# Minibinder substitutions at a strand surface of TrmO

A lysine projected from a strand of the target and met aspartates on the binder, right beside a patch of exposed isoleucines. The target was the tRNA (N6-threonylcarbamoyladenosine(37)-N6)-methyltransferase TrmO, and the binder was a 93-residue minibinder. All structures and outcomes here were predicted by computation, and none was measured.

Target sequence: MCEICGTVRRIGTIHTPFREISEVPRQSNIVSEICRIEIFREYEEGLKDIETFTHIIVLYWLHRVSGFSMLTKTPWDDRLHGVFATRSPYRPNPIGLSVVKLIGREGNVLIVSGIDAVDGTPLIDIKPYVPKFDEKPNANAGWLDKTERK

Starting binder sequence: GLEGPRKAIKEELKRELKAAWNKKDYLELADLIDKHQNQAFEIKAKYPELADDAQRIIDLAVKFKGLLAKKIIYVKPGEGTEESLKRVDKEAD

Here is the predicted structure of the unmutated complex.
Amino acid sequence: MCEICGTVRRIGTIHTPFREISEVPRQSNIVSEICRIEIFREYEEGLKDIETFTHIIVLYWLHRVSGFSMLTKTPWDDRLHGVFATRSPYRPNPIGLSVVKLIGREGNVLIVSGIDAVDGTPLIDIKPYVPKFDEKPNANAGWLDKTERK
Amino acid sequence: GLEGPRKAIKEELKRELKAAWNKKDYLELADLIDKHQNQAFEIKAKYPELADDAQRIIDLAVKFKGLLAKKIIYVKPGEGTEESLKRVDKEAD
């Protein structure tokens, strides 16, 4: 239909110690929480002043995901939910989103904590987390408020 | 009249950073750096007469984040390099 709607540039690579999704960190594996985000050198100048933020929003492509459904099951209950009312990766555009702690920067490399991606995950974009814009203190979790992860 | 307490607070920060550095607790280090950078931004916004002092702290926090990244990238088992430790010591001035 419309190629003008979406040419996404990969701007870097997320480096983690996890080769498979099953290796995603648990709290008991805290050493593996610290990861690197490499921004390609042609985009490095865009990182100017990023170090003044404590947290950043990271958008990445879940490149190992294939297929999707508009209704999906989740680990939290036995019901089908609309995919957009979930965080399921099996969606039309498998975009991952994490708000991560920015630990430091060396050149084109950011050191972060809080990203659950396999090694080699393509980076789409980075934005600062700005509490005035992004914090929603009166928010709820919808249908998730009454569930427990199975 | 606040030069004495300000100097004491900076020395306490340096001690806290060195202690966390020696423990190789990089998340604690990041939190300490962020705490003081956040305070500096608040001071800069609220007290124009202290804006230059606050900016120096912001710049120092940026420098420390660079040192921390180098330690994690180049000596990731958490071992400090003498270069990284020397930079921390120099910035204690």

From binder helix 2, Asp31 and Asp34 formed salt bridges with that lysine, target Lys101. Helix 3 ran from target Glu51 across the strands bearing Ile103, Glu106 and Ile111. Each variant was made from the baseline, meaning the best design up to that point, and compared with it.

## Ile73Leu

Edited by Ile73Leu, the binder was predicted to hold the target about as strongly as before. Leucine on helix 3 kept isoleucine's contacts with target Glu106, Val109 and Ile111 and also reached Arg36. This surface apparently accepted either aliphatic shape, and the baseline kept Ile73.

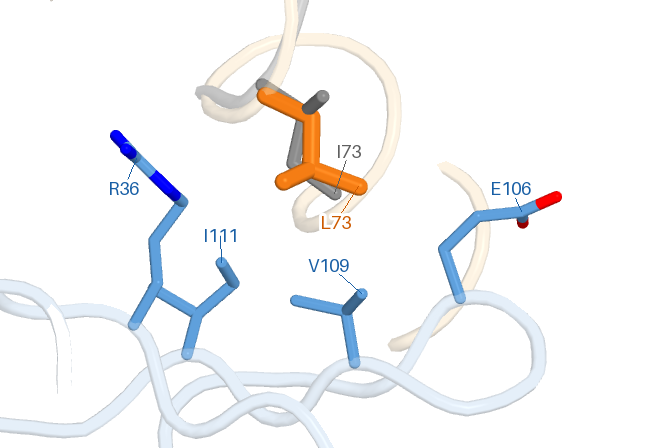
Ile73Leu is shown with the old side chain gray, the new one orange, and target Arg36, Glu106, Val109 and Ile111 blue. Here and below, any dashes link polar atoms that lie close in one sampled model; a bond that most other predictions lack is treated as absent in the text.

## Asn38Thr + Ile58Thr + Lys65Phe

For Asn38Thr + Ile58Thr + Lys65Phe, predicted affinity fell sharply, and the variant was dropped. Binder Asn38 and Ile58 had only grazed target Thr54 and Thr52, whereas Lys65 on helix 3 had hydrogen-bonded to the backbone of target Glu51. A phenylalanine side chain cannot make that bond, a plausible cause, but the variant could not be placed reliably on the target.

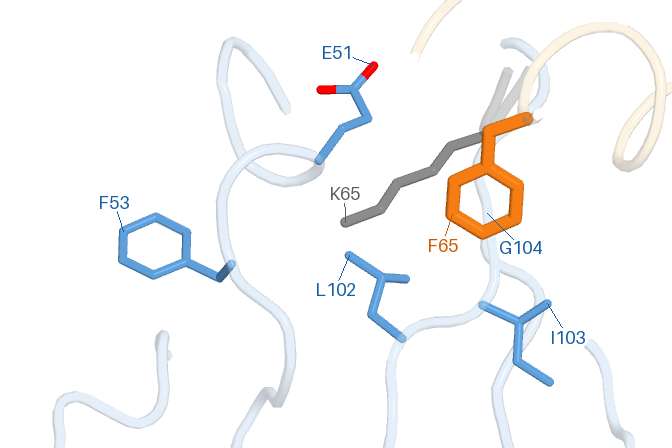
Lys65Phe, with the variant laid onto the earlier pose, is shown beside target Glu51, Phe53, Leu102, Ile103 and Gly104.

## Gln37Lys + Tyr47Lys

Carrying Gln37Lys + Tyr47Lys, the binder formed a far weaker modelled interaction than the baseline. Gln37 on helix 2 had rested against target Thr52, while Tyr47, in a binder loop, had no lasting contact. New positive charge on the helix facing target Lys101 may have been unfavorable, though the bound arrangement was uncertain. Neither substitution was kept.

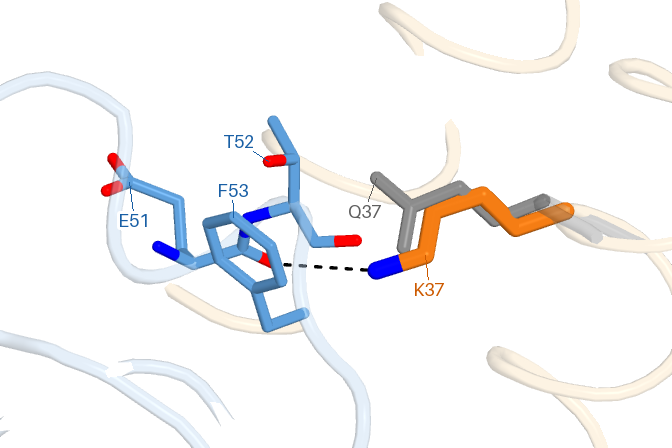
Gln37Lys is shown with target Glu51, Thr52 and Phe53.

## Asp34Glu + Tyr74His + Lys76Ile

Predicted binding by the Asp34Glu + Tyr74His + Lys76Ile variant trailed that of the baseline, which stood. Binder Asp34 had touched target Thr54 and paired with Lys101; the other positions, on helix 3, had no steady partners. Glutamate keeps the charge but extends it, perhaps too far for this pairing. No dependable pose was available to confirm that.

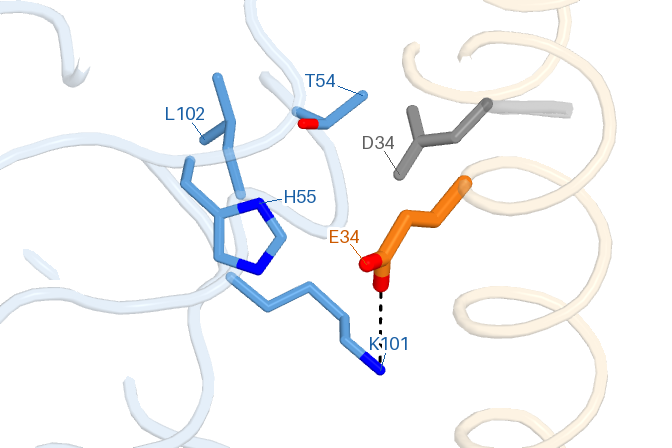
Asp34Glu is shown with target Thr54, His55, Lys101 and Leu102.

## Asp34Gly + Gln37Asn + Ala69Trp

Against the baseline, Asp34Gly + Gln37Asn + Ala69Trp lost heavily on predicted binding and was discarded. Binder Ala69 had lain against target Gly104, Arg105 and Glu106, where tryptophan probably lacked room. Glycine also removed a charged partner of target Lys101, and asparagine shortened the side chain that met target Thr52. With no settled pose, any of these could have contributed.

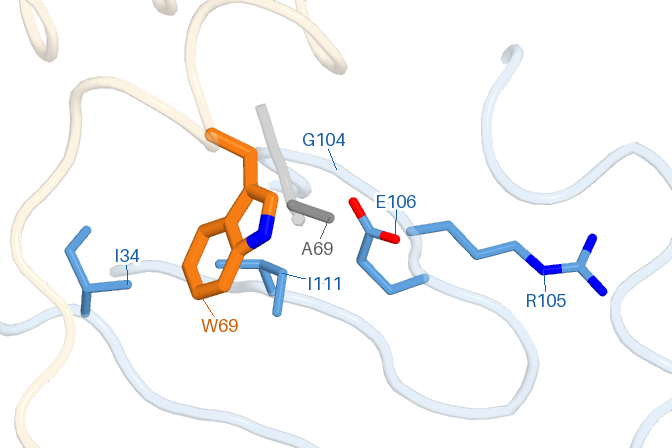
Ala69Trp is shown with target Ile34, Gly104, Arg105, Glu106 and Ile111.

## Asp31Leu + Phe41Val + Ile73Phe

Edited by Asp31Leu + Phe41Val + Ile73Phe, the binder was expected to bind far less strongly. Leucine could not replace the salt bridge to target Lys101, valine offered less surface to target Thr52, and phenylalanine may have crowded target Val109 and Ile111. These inferences rested on the old contacts, since the new placement was unreliable. The starting design remained the baseline.

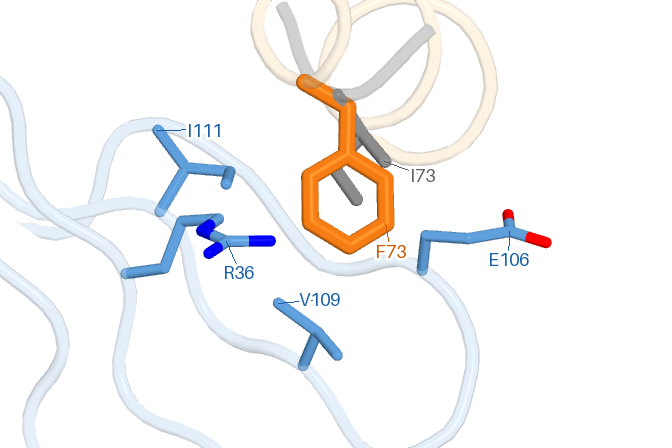
Ile73Phe, with the variant laid onto the earlier pose, is shown beside target Arg36, Glu106, Val109 and Ile111.

## Pro77Phe

With Pro77Phe, predicted affinity rose. Proline, late in helix 3, had made no steady contact, but phenylalanine lay against target Cys35 and Arg36. Binder Lys76 also gained contact with target Ile34, and binder Glu79 formed a salt bridge with target Arg36. The ring probably supplied useful surface, and removing proline may have let the helix end settle. This variant became the baseline.

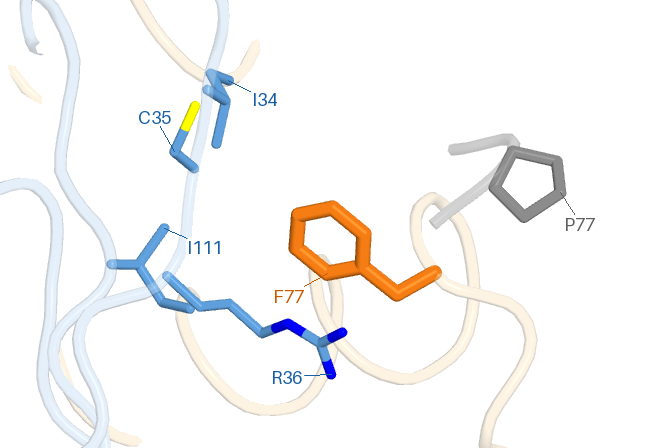
Pro77Phe, with the old binder laid onto the new pose, is shown beside target Ile34, Cys35, Arg36 and Ile111.

## Tyr26Gln + Lys65Leu + Lys76Glu

Carrying Tyr26Gln + Lys65Leu + Lys76Glu, the binder formed a much weaker computed interaction than the baseline and was set aside. Binder Tyr26 and Lys76 had both leaned on target Ile34, which glutamine and glutamate might cover poorly. Leucine also lacked the donor that binder Lys65 had offered the target Glu51 backbone. No trustworthy pose emerged to distinguish these explanations.

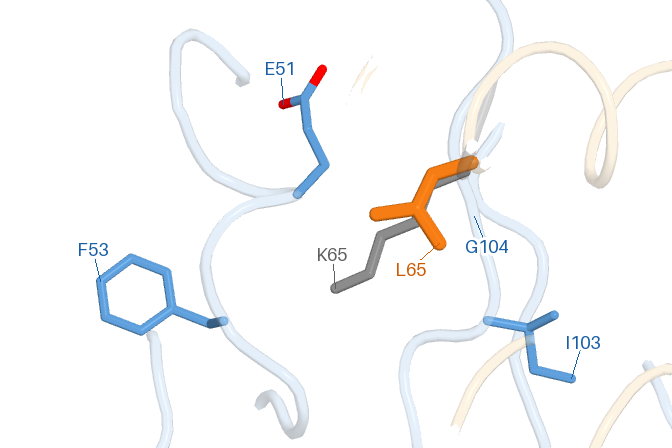
Lys65Leu is shown with target Glu51, Phe53, Ile103 and Gly104.

## Tyr26Trp + Asp31Asn + Phe77Tyr

Predicted binding by the Tyr26Trp + Asp31Asn + Phe77Tyr variant resembled that of the baseline. Tryptophan still covered target Ile34, asparagine replaced the salt bridge to target Lys101 with a hydrogen bond, and tyrosine kept target Arg36 while losing Cys35. These conservative substitutions seemed to preserve the needed chemistry, but none was carried forward.

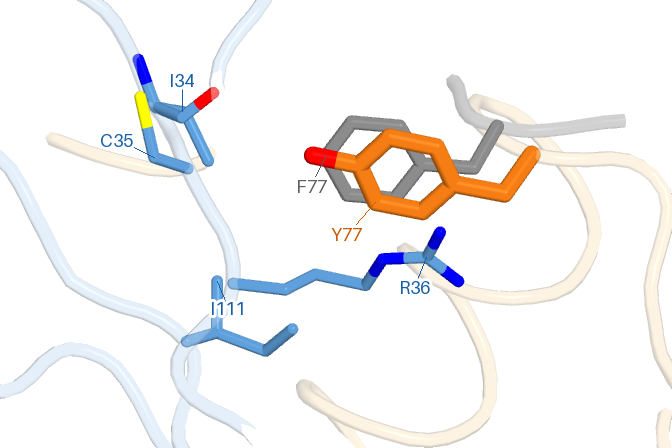
Phe77Tyr is shown with target Ile34, Cys35, Arg36 and Ile111.

## Val62Tyr + Phe77Met

Against the baseline, Val62Tyr + Phe77Met lost on predicted binding and was not kept. Binder position 62 switched its contact from target Glu51 to Thr52, while binder Phe41 lost Thr52 and binder Lys65 lost its hold on Glu51. The bulky tyrosine may have displaced these neighbors. Methionine still met target Arg36 but no longer reached Cys35.

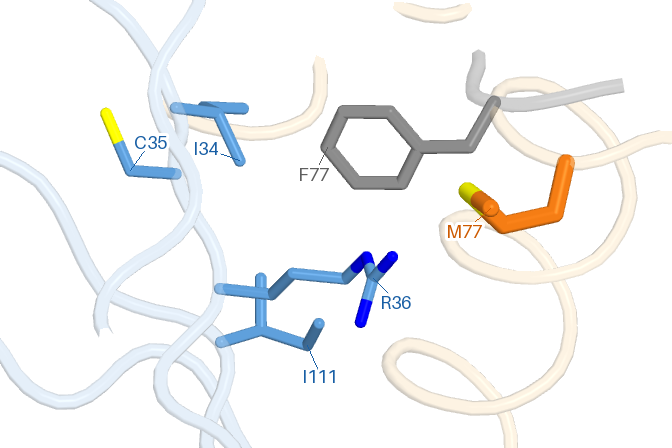
Phe77Met is shown with target Ile34, Cys35, Arg36 and Ile111.

## Ala30Ser + Gly66Arg

Edited by Ala30Ser + Gly66Arg, the binder was predicted to bind more strongly. Serine on helix 2 kept alanine's contact with target Ile103 and added a hydrogen bond to Lys101. On helix 3, glycine had only brushed target Arg105 and Glu106; arginine formed a salt bridge with target Glu51, despite approaching the like-charged Arg105. Binder Gln37 also gained a hydrogen bond to the Glu51 backbone. The added polar pairing plausibly explained the gain, and both substitutions entered the baseline.

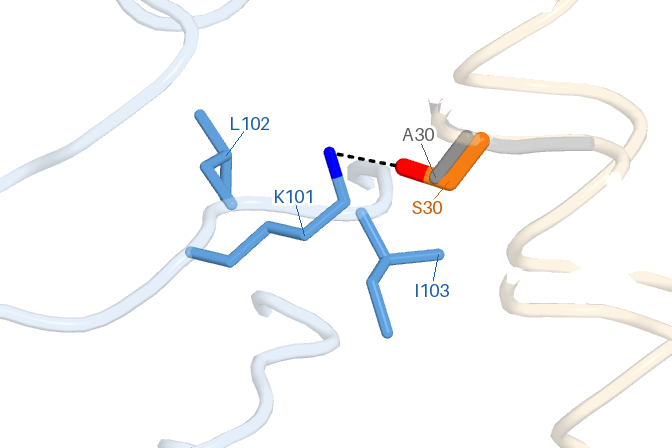
Ala30Ser is shown with target Lys101, Leu102 and Ile103.

## Ser30Ala + Gln37Met

For Ser30Ala + Gln37Met, predicted affinity was essentially flat, and the baseline stood. These positions lost their hydrogen bonds to target Lys101 and Glu51 but still touched target Ile103 and Thr52. Binder Lys65 gained a hydrogen bond to the target Phe53 backbone. Either the lost bonds mattered little or the new one compensated.

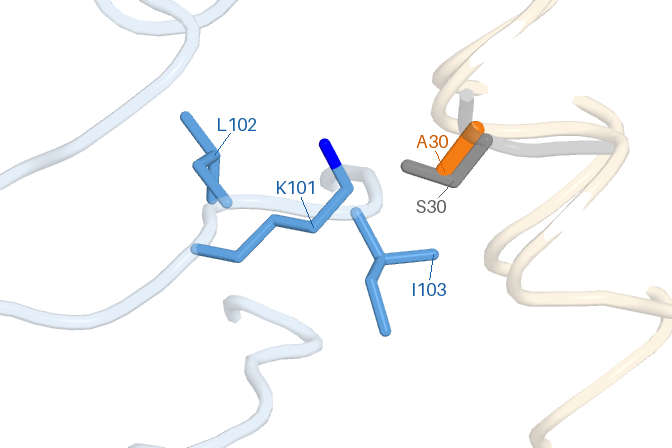
Ser30Ala is shown with target Lys101, Leu102 and Ile103.

## Lys23Gln + Gln37Met + Lys70Arg

Carrying Lys23Gln + Gln37Met + Lys70Arg, the binder formed a modelled interaction that roughly matched the baseline's. Binder position 23 had no steady contact before or after, while Arg70 added a salt bridge to target Glu106, which lysine had simply rested against. Methionine again gave up the bond to target Glu51, as binder Lys65 gained one to target Phe53. Gains and losses may have cancelled, and nothing was adopted.

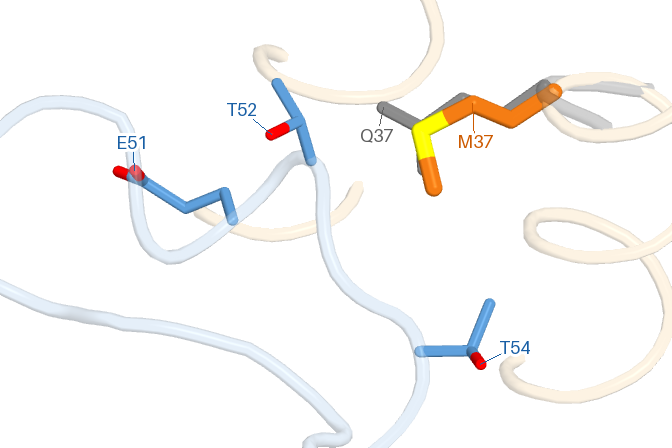
Gln37Met is shown with target Glu51, Thr52 and Thr54.

## Lys65Trp

Predicted binding by the Lys65Trp variant fell far behind that of the baseline. Binder Lys65 had lain along target Glu51 and bonded to its backbone, while its own backbone bonded to that of target Arg105. The variant had no reliable pose, but a rigid ring probably could not fit where a slender, flexible donor had. This agreed with the variants containing phenylalanine or leucine here, and Lys65 stayed.

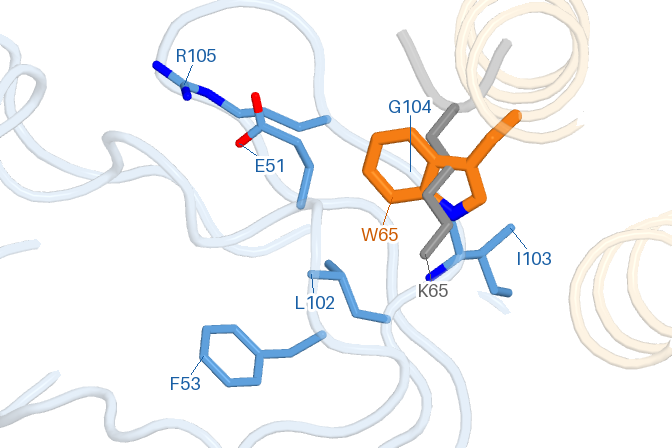
Lys65Trp is shown with target Glu51, Phe53, Leu102, Ile103, Gly104 and Arg105.

## Trp21Lys + Lys23Gln + Lys70Arg

Against the baseline, Trp21Lys + Lys23Gln + Lys70Arg won by a wide margin on predicted binding and replaced it. Gln23 on helix 2 now touched target Ile34 and hydrogen-bonded to the backbones of Ser32 and Ile34, a role suited to an amide that both donates and accepts. Binder Arg70 again paired with target Glu106. Binder Ala69 traded target Glu106 for Ile111, and binder Ile73 and Phe77 picked up target Val109 and Ile34, respectively.

Position 21, in a binder loop, had no steady contact with either side chain. Lys23Gln and Lys70Arg had only tied when combined with Gln37Met, so Trp21Lys may have helped indirectly, or keeping Gln37 may have mattered. The contacts did not settle which.

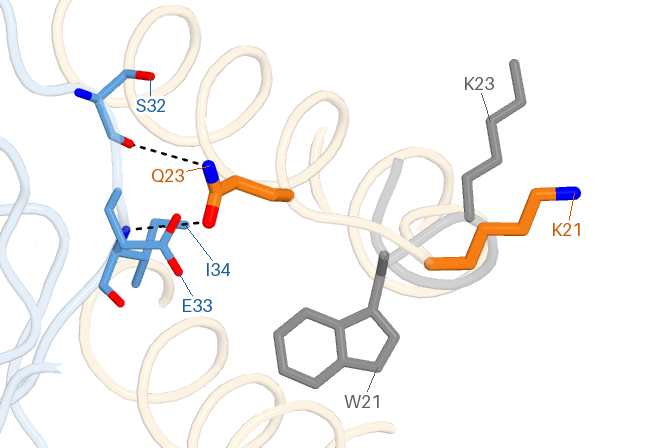
Lys23Gln and Trp21Lys, with the old binder laid onto the new pose, are shown with target Ser32, Glu33 and Ile34.

## Leu68Tyr

Edited by Leu68Tyr, the binder was expected to bind less strongly. Both side chains met target Ile103 from helix 3, but binder Ala69 slipped from target Ile111 back to Glu106, and binder Lys65 regained its backbone bond with target Arg105. The larger, more polar ring may have nudged the helix out of its better fit. Leu68 was retained.

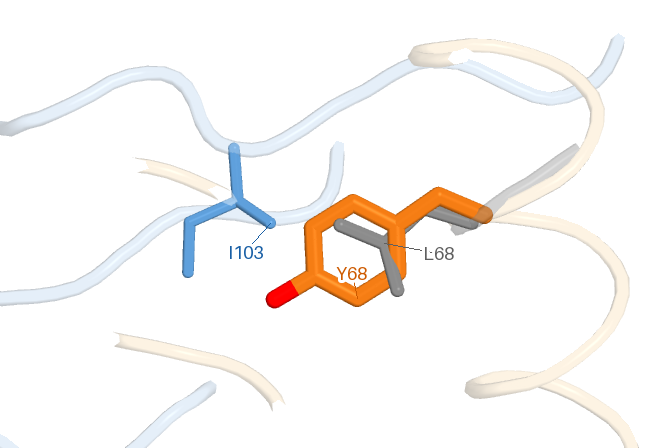
Leu68Tyr is shown with target Ile103.

## Asp31Gln + Gln37Tyr + Ile73Asn

With Asp31Gln + Gln37Tyr + Ile73Asn, predicted affinity dropped steeply, and the variant was rejected. Binder Gln31 and Tyr37 only skimmed target Lys101 and Thr52, without the former salt bridge and hydrogen bond. Binder Asn73 bonded to target Arg36 and Glu106 but left Val109 and Ile111. The whole binder shifted, and its Ser30, Phe41 and Lys65 lost contacts too. The new polar bonds apparently could not offset such widespread losses.

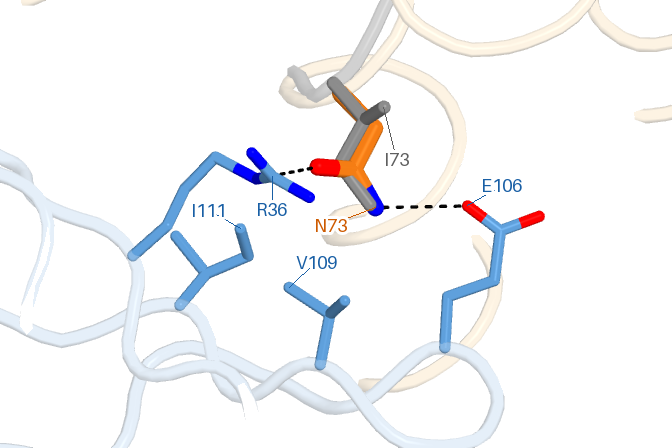
Ile73Asn is shown with target Arg36, Glu106, Val109 and Ile111.

## Phe41Tyr + Leu68Phe + Phe77Leu

Carrying Phe41Tyr + Leu68Phe + Phe77Leu, the binder formed a far weaker predicted interaction than the baseline, which was kept. Binder Tyr41 scarcely reached target Thr52, and Leu77 held target Arg36 but lost Ile34 and Cys35. Binder Gln23 also lost its bond to target Ile34. Binder Phe68 still met target Ile103, though a ring may have fitted poorly there, as tyrosine's seemed to. No single cause was isolated.

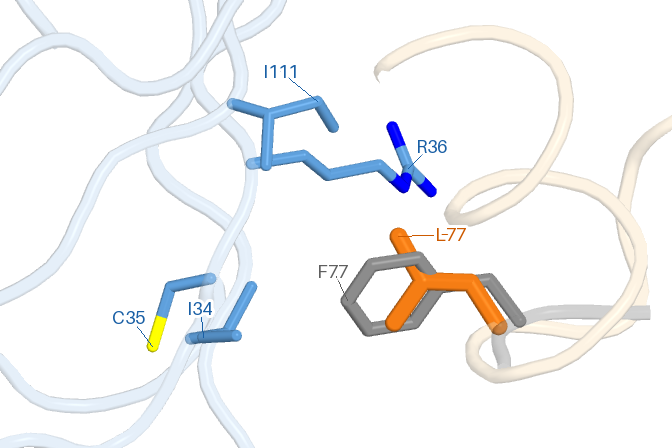
Phe77Leu is shown with target Ile34, Cys35, Arg36 and Ile111.

## The final design and the target's preferences

The best design carried Trp21Lys + Lys23Gln + Ala30Ser + Gly66Arg + Lys70Arg + Pro77Phe. It was predicted to bind far better than the start, with a confidently modelled interface.

Final binder sequence: GLEGPRKAIKEELKRELKAAKNQKDYLELSDLIDKHQNQAFEIKAKYPELADDAQRIIDLAVKFKRLLARKIIYVKFGEGTEESLKRVDKEAD

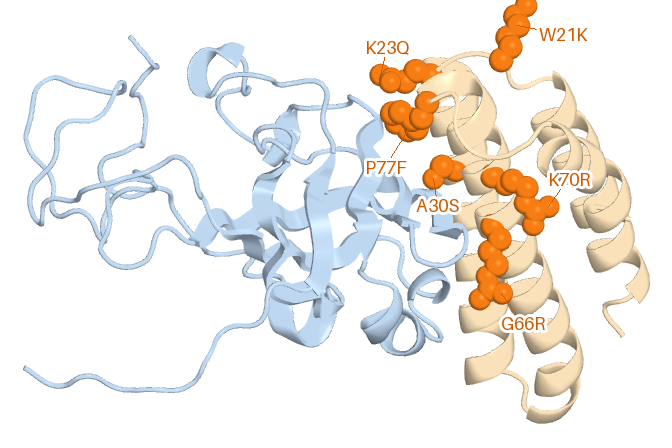
The final complex is shown with the target pale blue, the binder pale orange, and side chains that differ from the start as orange spheres.

The predictions favored a compact nonpolar center, with binder Leu68, Ala69, Ile72 and Ile73 over the strands bearing target Ile103 and Ile111. Leucine also served at 73. Aromatic rings suited the flanks: at binder 26 against target Ile34, at 41 against target Thr52, and at 77 against target Arg36, where phenylalanine gave the only gain traced to a single substitution.

Around that center, they favored acidic or hydrogen-bonding partners for target Lys101 at binder 31 and 34, and lysine at 65 for the target Glu51 backbone. Binder Gln23, Ser30, Arg66 and Arg70 added polar contacts, although each arrived with other substitutions. The predictions argued most directly against tryptophan at binder 65 and tyrosine at 68. Combined variants also suggested avoiding other hydrophobic residues at 65, bulk at 62 or 69, lysine at 37, and aromatic or polar side chains at 73.